Side-chain replacements in a nanobody against phosphoglycerate mutase

The target was the 2,3-diphosphoglycerate-dependent phosphoglycerate mutase from Bacillaceae.

Target sequence: MLTIYLVRHGQTEWNLEGRLQGWGNGELTKEGINDALALGRRLINVPIDLIYSSSSKRAYQTAELITGSRDIPIIQDDALREMGFGDWEGRIRTEIEKEYEHEYKAFWETPHLYNRNSGELFSHVIDRVVSAFNEIVEKHPSGTVMVVSHSITLRVLIAYIKKLPLDKLFTQKPGLGNTSLTKIVVKDGHPEIIFEGDMSHKVK

Starting nanobody, numbered sequentially rather than by an antibody scheme: QLQLVESGGGLVQAGGSMRLSCAASGTLNIITMGWHRQAPGKQRELVAKILLDIIVYDDSVKGRFTISRDNTKNTVYLQMNSLKVEDTAVYYCAARRNTRIMPRYWGQGTQVTVSS

All structures and binding changes here came from a model's assessment of each predicted interface, and none was measured.

The first variant, Arg96→Ile in the nanobody's CDR3, was predicted to be severely damaging. Arg96 had formed a salt bridge with target Glu64, hydrogen-bonded to the backbone of target Ile72 and rested against target Glu64 and Ile74. With isoleucine there, the model could not place the nanobody with confidence. A short hydrocarbon side chain can supply neither polar interaction, which probably accounted for the loss.

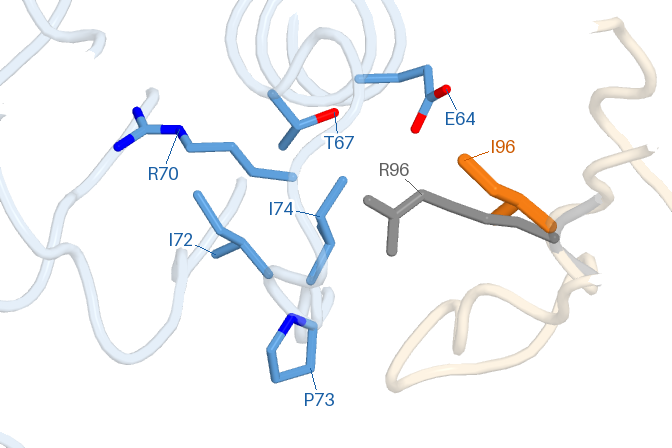
Arg96→Ile laid onto the parent's pose near target Glu64, Ile72 and Ile74, with the old side chain in gray, the new one in orange and target residues in blue. These views use one predicted model apiece and draw its polar contacts as dashes; the text follows the consensus of the predictions, so the two can differ.

Val56→Ile, in CDR2, made the nanobody less likely to bind, by the model. Valine had leaned on Leu37 in a target helix, whereas isoleucine met target Leu65 instead. Binder Ile54 also lost touch with target Leu28, while binder Asn98 gained packing and a hydrogen bond with target Tyr60. The extra methyl group may have been too much for the spot where valine sat.

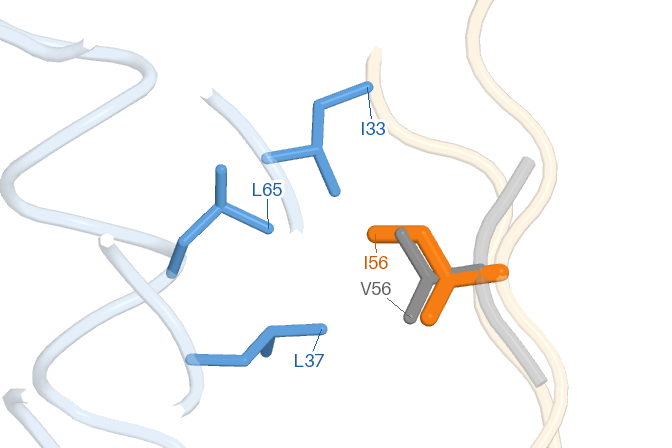
Val56→Ile with target Ile33, Leu37 and Leu65.

In CDR3, Arg104→Lys was predicted to be deleterious. Arginine had made a salt bridge to target Glu64 and hydrogen bonds to target Thr67 and the backbone of target Gly68 and Arg70. Lysine kept only the bond to Gly68. Positive charge alone was apparently insufficient, since arginine's broad guanidinium group can bridge acceptors that a single amino group cannot reach at once.

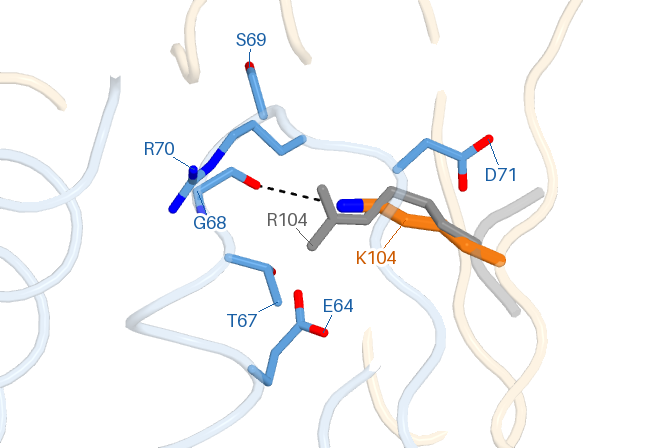
Arg104→Lys beside target Glu64, Thr67, Gly68 and Arg70.

Arg104→Asp, at the same position, left the nanobody far less likely to bind, by the model. No reliable complex emerged, so there were no new contacts to inspect. Aspartate cannot donate arginine's hydrogen bonds, and it would presumably have brought a negative charge toward target Glu64 and Asp71.

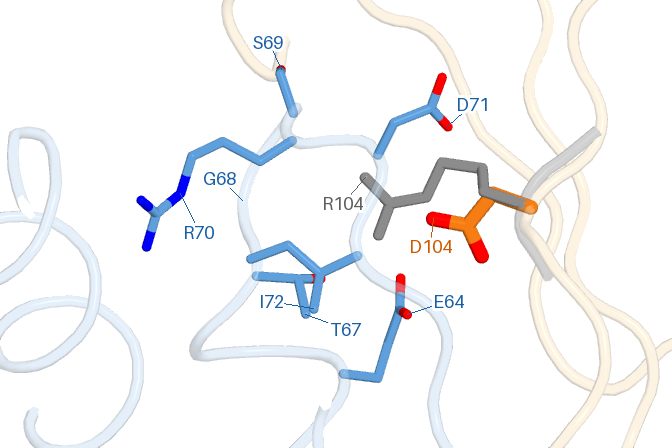
Arg104→Asp laid onto the parent's pose, with target Glu64 and the stretch from Thr67 to Ile72.

The prediction for Val56→Leu, again made in the starting sequence, was that it would be damaging. Like isoleucine, leucine exchanged target Leu37 for target Leu65, and binder Ile54 came away from target Leu28. Two differently shaped, larger side chains behaving alike suggested that size mattered here.

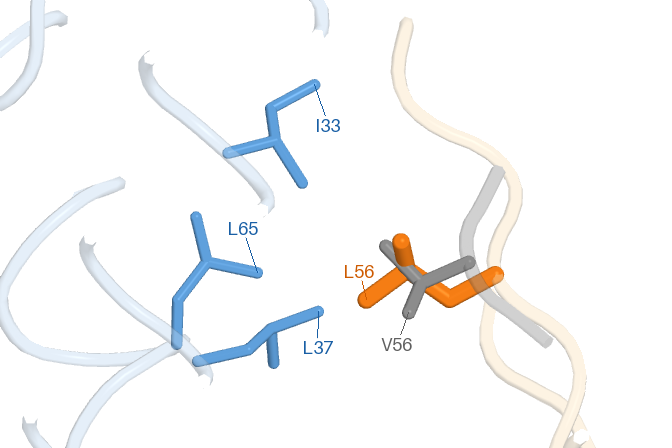
Val56→Leu among target Ile33, Leu37 and Leu65.

The CDR2 pair Leu51→Met/Val56→Ile was predicted to be deleterious. Methionine lay against the same helical target residues as leucine, Gln61, Glu64 and Leu65, but the backbone hydrogen bond from position 51 to Gln61 disappeared. Binder Ile56 this time touched target Ile33 in place of Leu37. Because Val56→Ile had been unfavorable alone, methionine's own effect remained unclear.

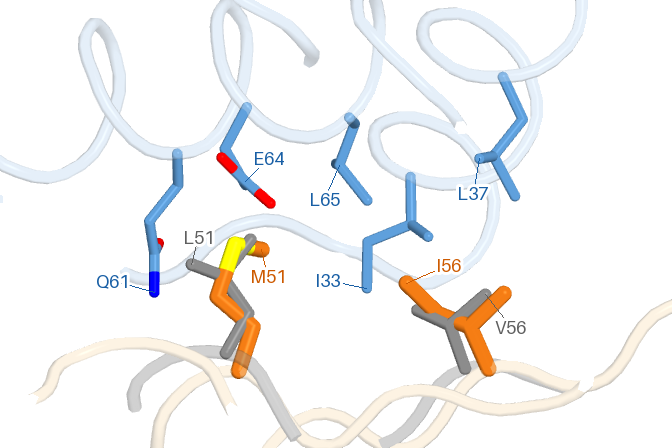
Leu51→Met/Val56→Ile with target Ile33, Leu37, Gln61, Glu64 and Leu65.

With Lys49→His/Thr99→Tyr, the nanobody was much less likely to bind, by the model. In the parent sequence, CDR2 Lys49 had formed a salt bridge with target Glu64, and CDR3 Thr99 had made a backbone hydrogen bond to Gln76 on a target strand. The variant had no trustworthy binding arrangement. Either new ring might have fitted poorly, and the two effects could not be separated.

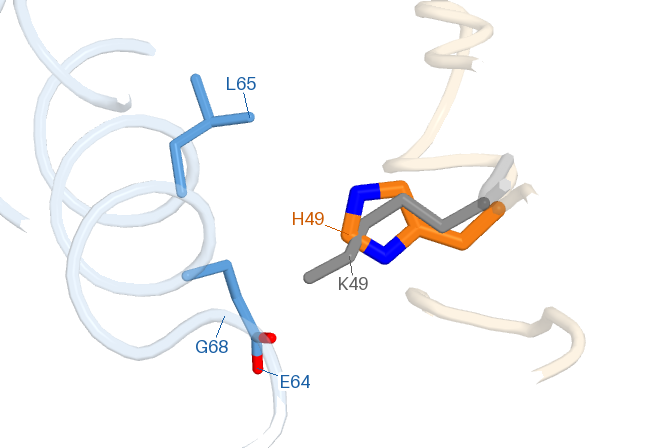
Lys49→His near target Glu64, Leu65 and Gly68.

Asn98→Gln, in CDR3, was predicted to be neutral. Asparagine had hydrogen-bonded to target Gln76, and the longer amide bonded to target Tyr60 instead. This looked like an even trade, and the parent sequence stayed as it was.

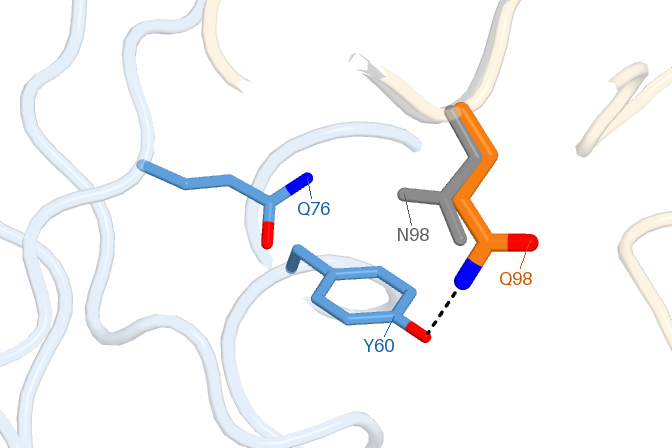
Asn98→Gln with target Tyr60 and Gln76.

Leu52→Asp, in CDR2, was predicted to be beneficial, and it became the new parent sequence. Leucine had rested on target Lys57 and Gln61, both polar helix residues. Aspartate stayed against Lys57 and hydrogen-bonded to Gln61, so a small polar group plausibly suited this surface better. Binder Asp53 also ceased to sit near the like-charged target Glu27. Binder Asn98 gained a hydrogen bond to target Tyr60 and binder Ile54 left target Leu28, but both shifts had also occurred in unfavorable variants and explained little.

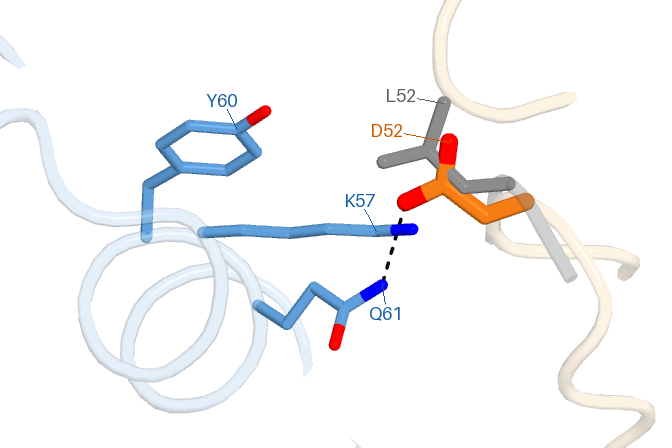
Leu52→Asp beside target Lys57, Tyr60 and Gln61.

On that background, Asp52→Asn was predicted to be tolerated, with no real gain or loss. Asparagine preserved both the contact with target Lys57 and the hydrogen bond to target Gln61. This implied that size and hydrogen bonding counted for more than negative charge, despite the nearby lysine. Asp52 was retained.

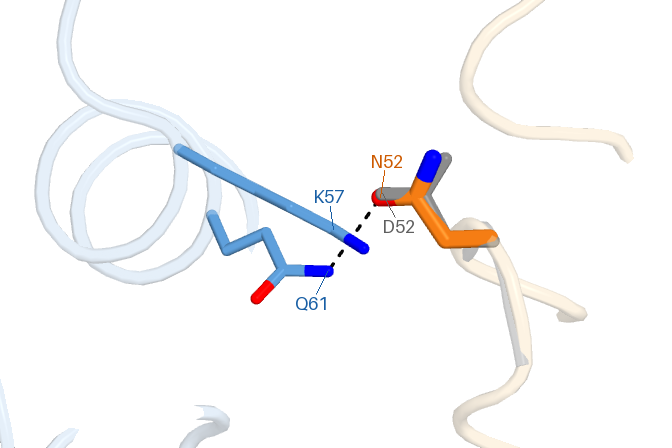
Asp52→Asn beside target Lys57 and Gln61.

The CDR1 pair Ile31→Val/Thr32→Val was predicted to be advantageous and was carried forward. Position 31 still lay against target Tyr60, and position 32 against target Glu64. Elsewhere, binder Leu46 gained contact with target Ser69, and binder Arg104 gained a salt bridge to target Asp71. Hydrogen bonds from binder His36 to target Ser69 and from Arg104 to target Thr67 were lost, as was the packing of binder Arg96 against Glu64. These mixed changes gave no clear explanation, and neither replacement could be credited alone.

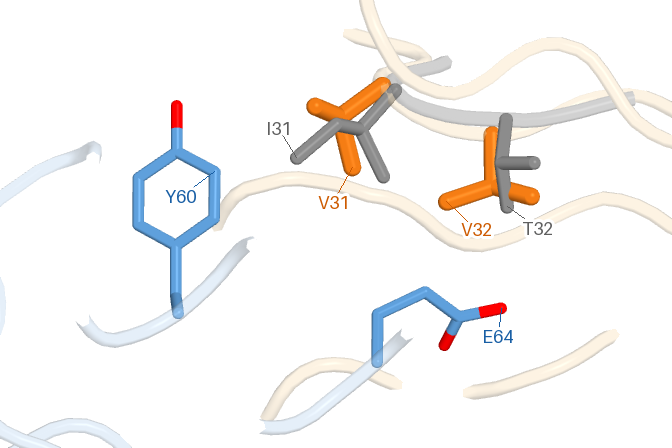
Ile31→Val/Thr32→Val with target Tyr60 and Glu64.

Pro103→Arg, in CDR3, made the nanobody more likely to bind, by the model, and joined the parent sequence. Neither residue made a consistent contact with the target. However, neighboring Arg104 recovered hydrogen bonds to target Thr67 and the Gly68 backbone, and framework His36 recovered its bond to target Ser69. The recently gained contacts of binder Leu46 with target Ser69 and of Arg104 with target Asp71 went away. Removing proline's backbone restriction may have let the loop seat Arg104 better.

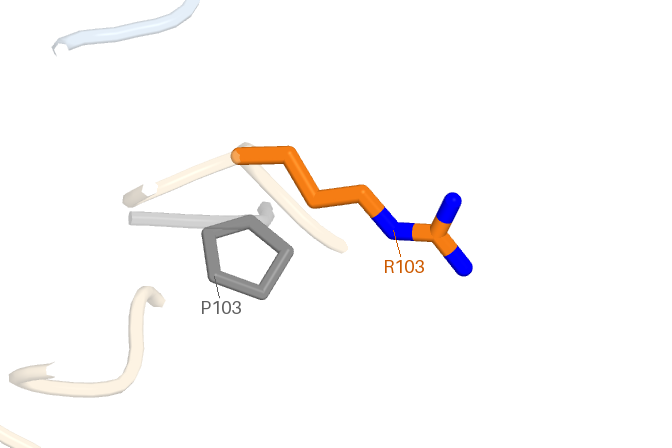
Pro103→Arg, with no target residue close enough to be drawn.

The CDR3 replacement Arg96→Asn was predicted to be damaging. Asparagine only grazed target Glu64, giving up the salt bridge, the hydrogen bond to the target Ile72 backbone and the contact with target Ile74. New hydrogen bonds from binder Arg100 to the target Gln76 backbone and from binder Trp106 to target Asp71 did not compensate. Together with the isoleucine result, this suggested a need for arginine's reach and charge.

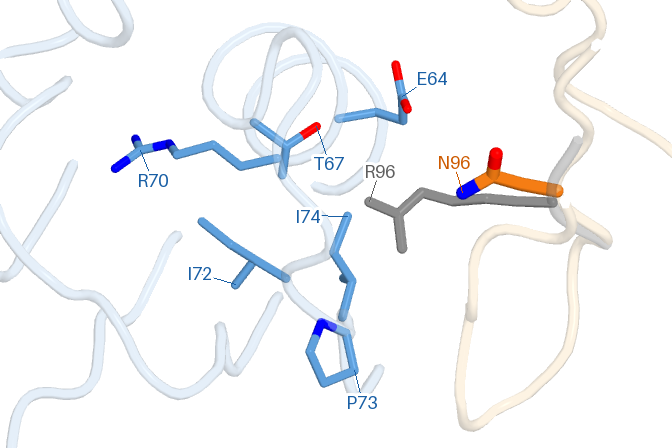
Arg96→Asn near target Glu64, Ile72 and Ile74.

By the model, a variant carrying Asp52→Phe was less likely to bind. The ring spread across target Lys57, Tyr60 and Gln61 but could not keep the hydrogen bond to Gln61. Binder Val31 and Asn98 both lost their packing against Tyr60. Phenylalanine thus seemed to gain its extra contact at the expense of a polar bond and of other binder residues.

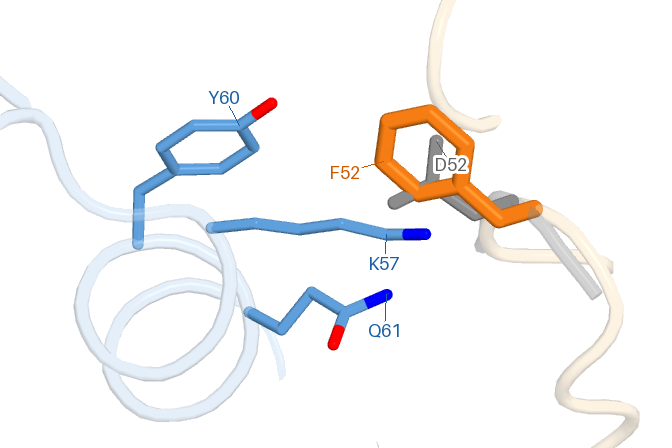
Asp52→Phe with target Lys57, Tyr60 and Gln61.

Lys49→Glu, a charge reversal in CDR2, was predicted to be neutral and was not kept. Lysine's salt bridge to target Glu64 and its hydrogen bond to that residue's backbone vanished, leaving glutamate against a like charge, and binder Val31 lost contact with target Tyr60. Gains elsewhere may have offset this: binder Arg44 and Asp52 hydrogen-bonded to target Ser69 and Tyr60, respectively, and binder Ile54 returned to target Leu28. Losing this salt bridge was therefore unlikely to explain the earlier Lys49→His/Thr99→Tyr result by itself.

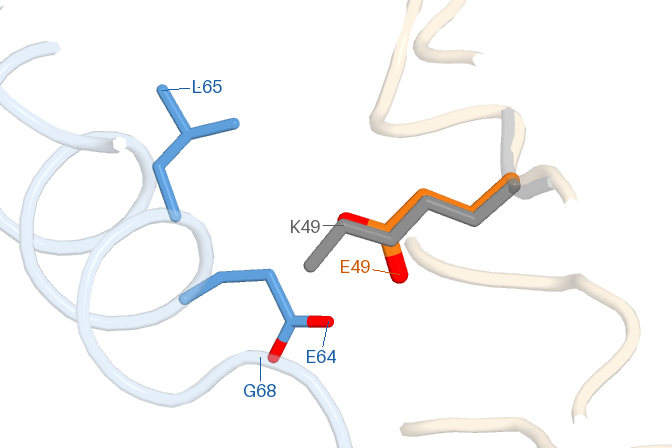
Lys49→Glu near target Glu64, Leu65 and Gly68.

The best design overall carried Ile31→Val/Thr32→Val/Leu52→Asp/Pro103→Arg. It was far more likely to bind than the starting nanobody, by the model, and its interface was predicted with confidence.

Final sequence: QLQLVESGGGLVQAGGSMRLSCAASGTLNIVVMGWHRQAPGKQRELVAKILDDIIVYDDSVKGRFTISRDNTKNTVYLQMNSLKVEDTAVYYCAARRNTRIMRRYWGQGTQVTVSS

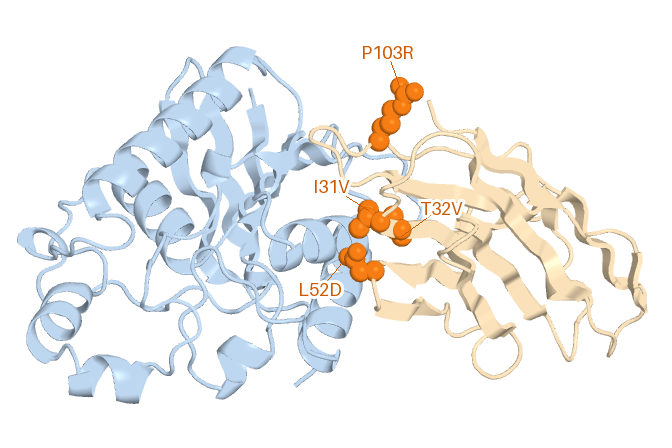
The whole final complex, with the target in pale blue, the nanobody in pale orange and side chains that differ from the start as orange spheres.

For this target, the predictions most clearly favored arginine at binder positions 96 and 104, where long, positive side chains engaged both target Glu64 and the backbone of the target loop from Gly68 to Ile72. They favored a small hydrogen-bonding residue, aspartate or asparagine, at binder position 52 facing target Lys57 and Gln61, and valine at position 56 against target Leu37. Valines at binder positions 31 and 32 were preferred as a pair, and arginine was preferred to proline at 103, apparently through an indirect effect.

The rest of the modelled interface included binder Thr99, Arg100 and Met102 making backbone hydrogen bonds along the target strand at Ile74 and Gln76, binder Leu51 and Ile54 lying on the target helices, and binder His36 bonding to target Ser69. None of these was replaced alone, so their side-chain preferences remained open. Binder position 98 accepted glutamine and position 49 accepted glutamate, so the salt bridges to target Glu64 did not all appear equally important.

The predictions argued against replacing Arg96 or Arg104, even with lysine at 104, against enlarging Val56, against a bulky hydrophobic residue at binder position 52, and against combining histidine at 49 with tyrosine at 99.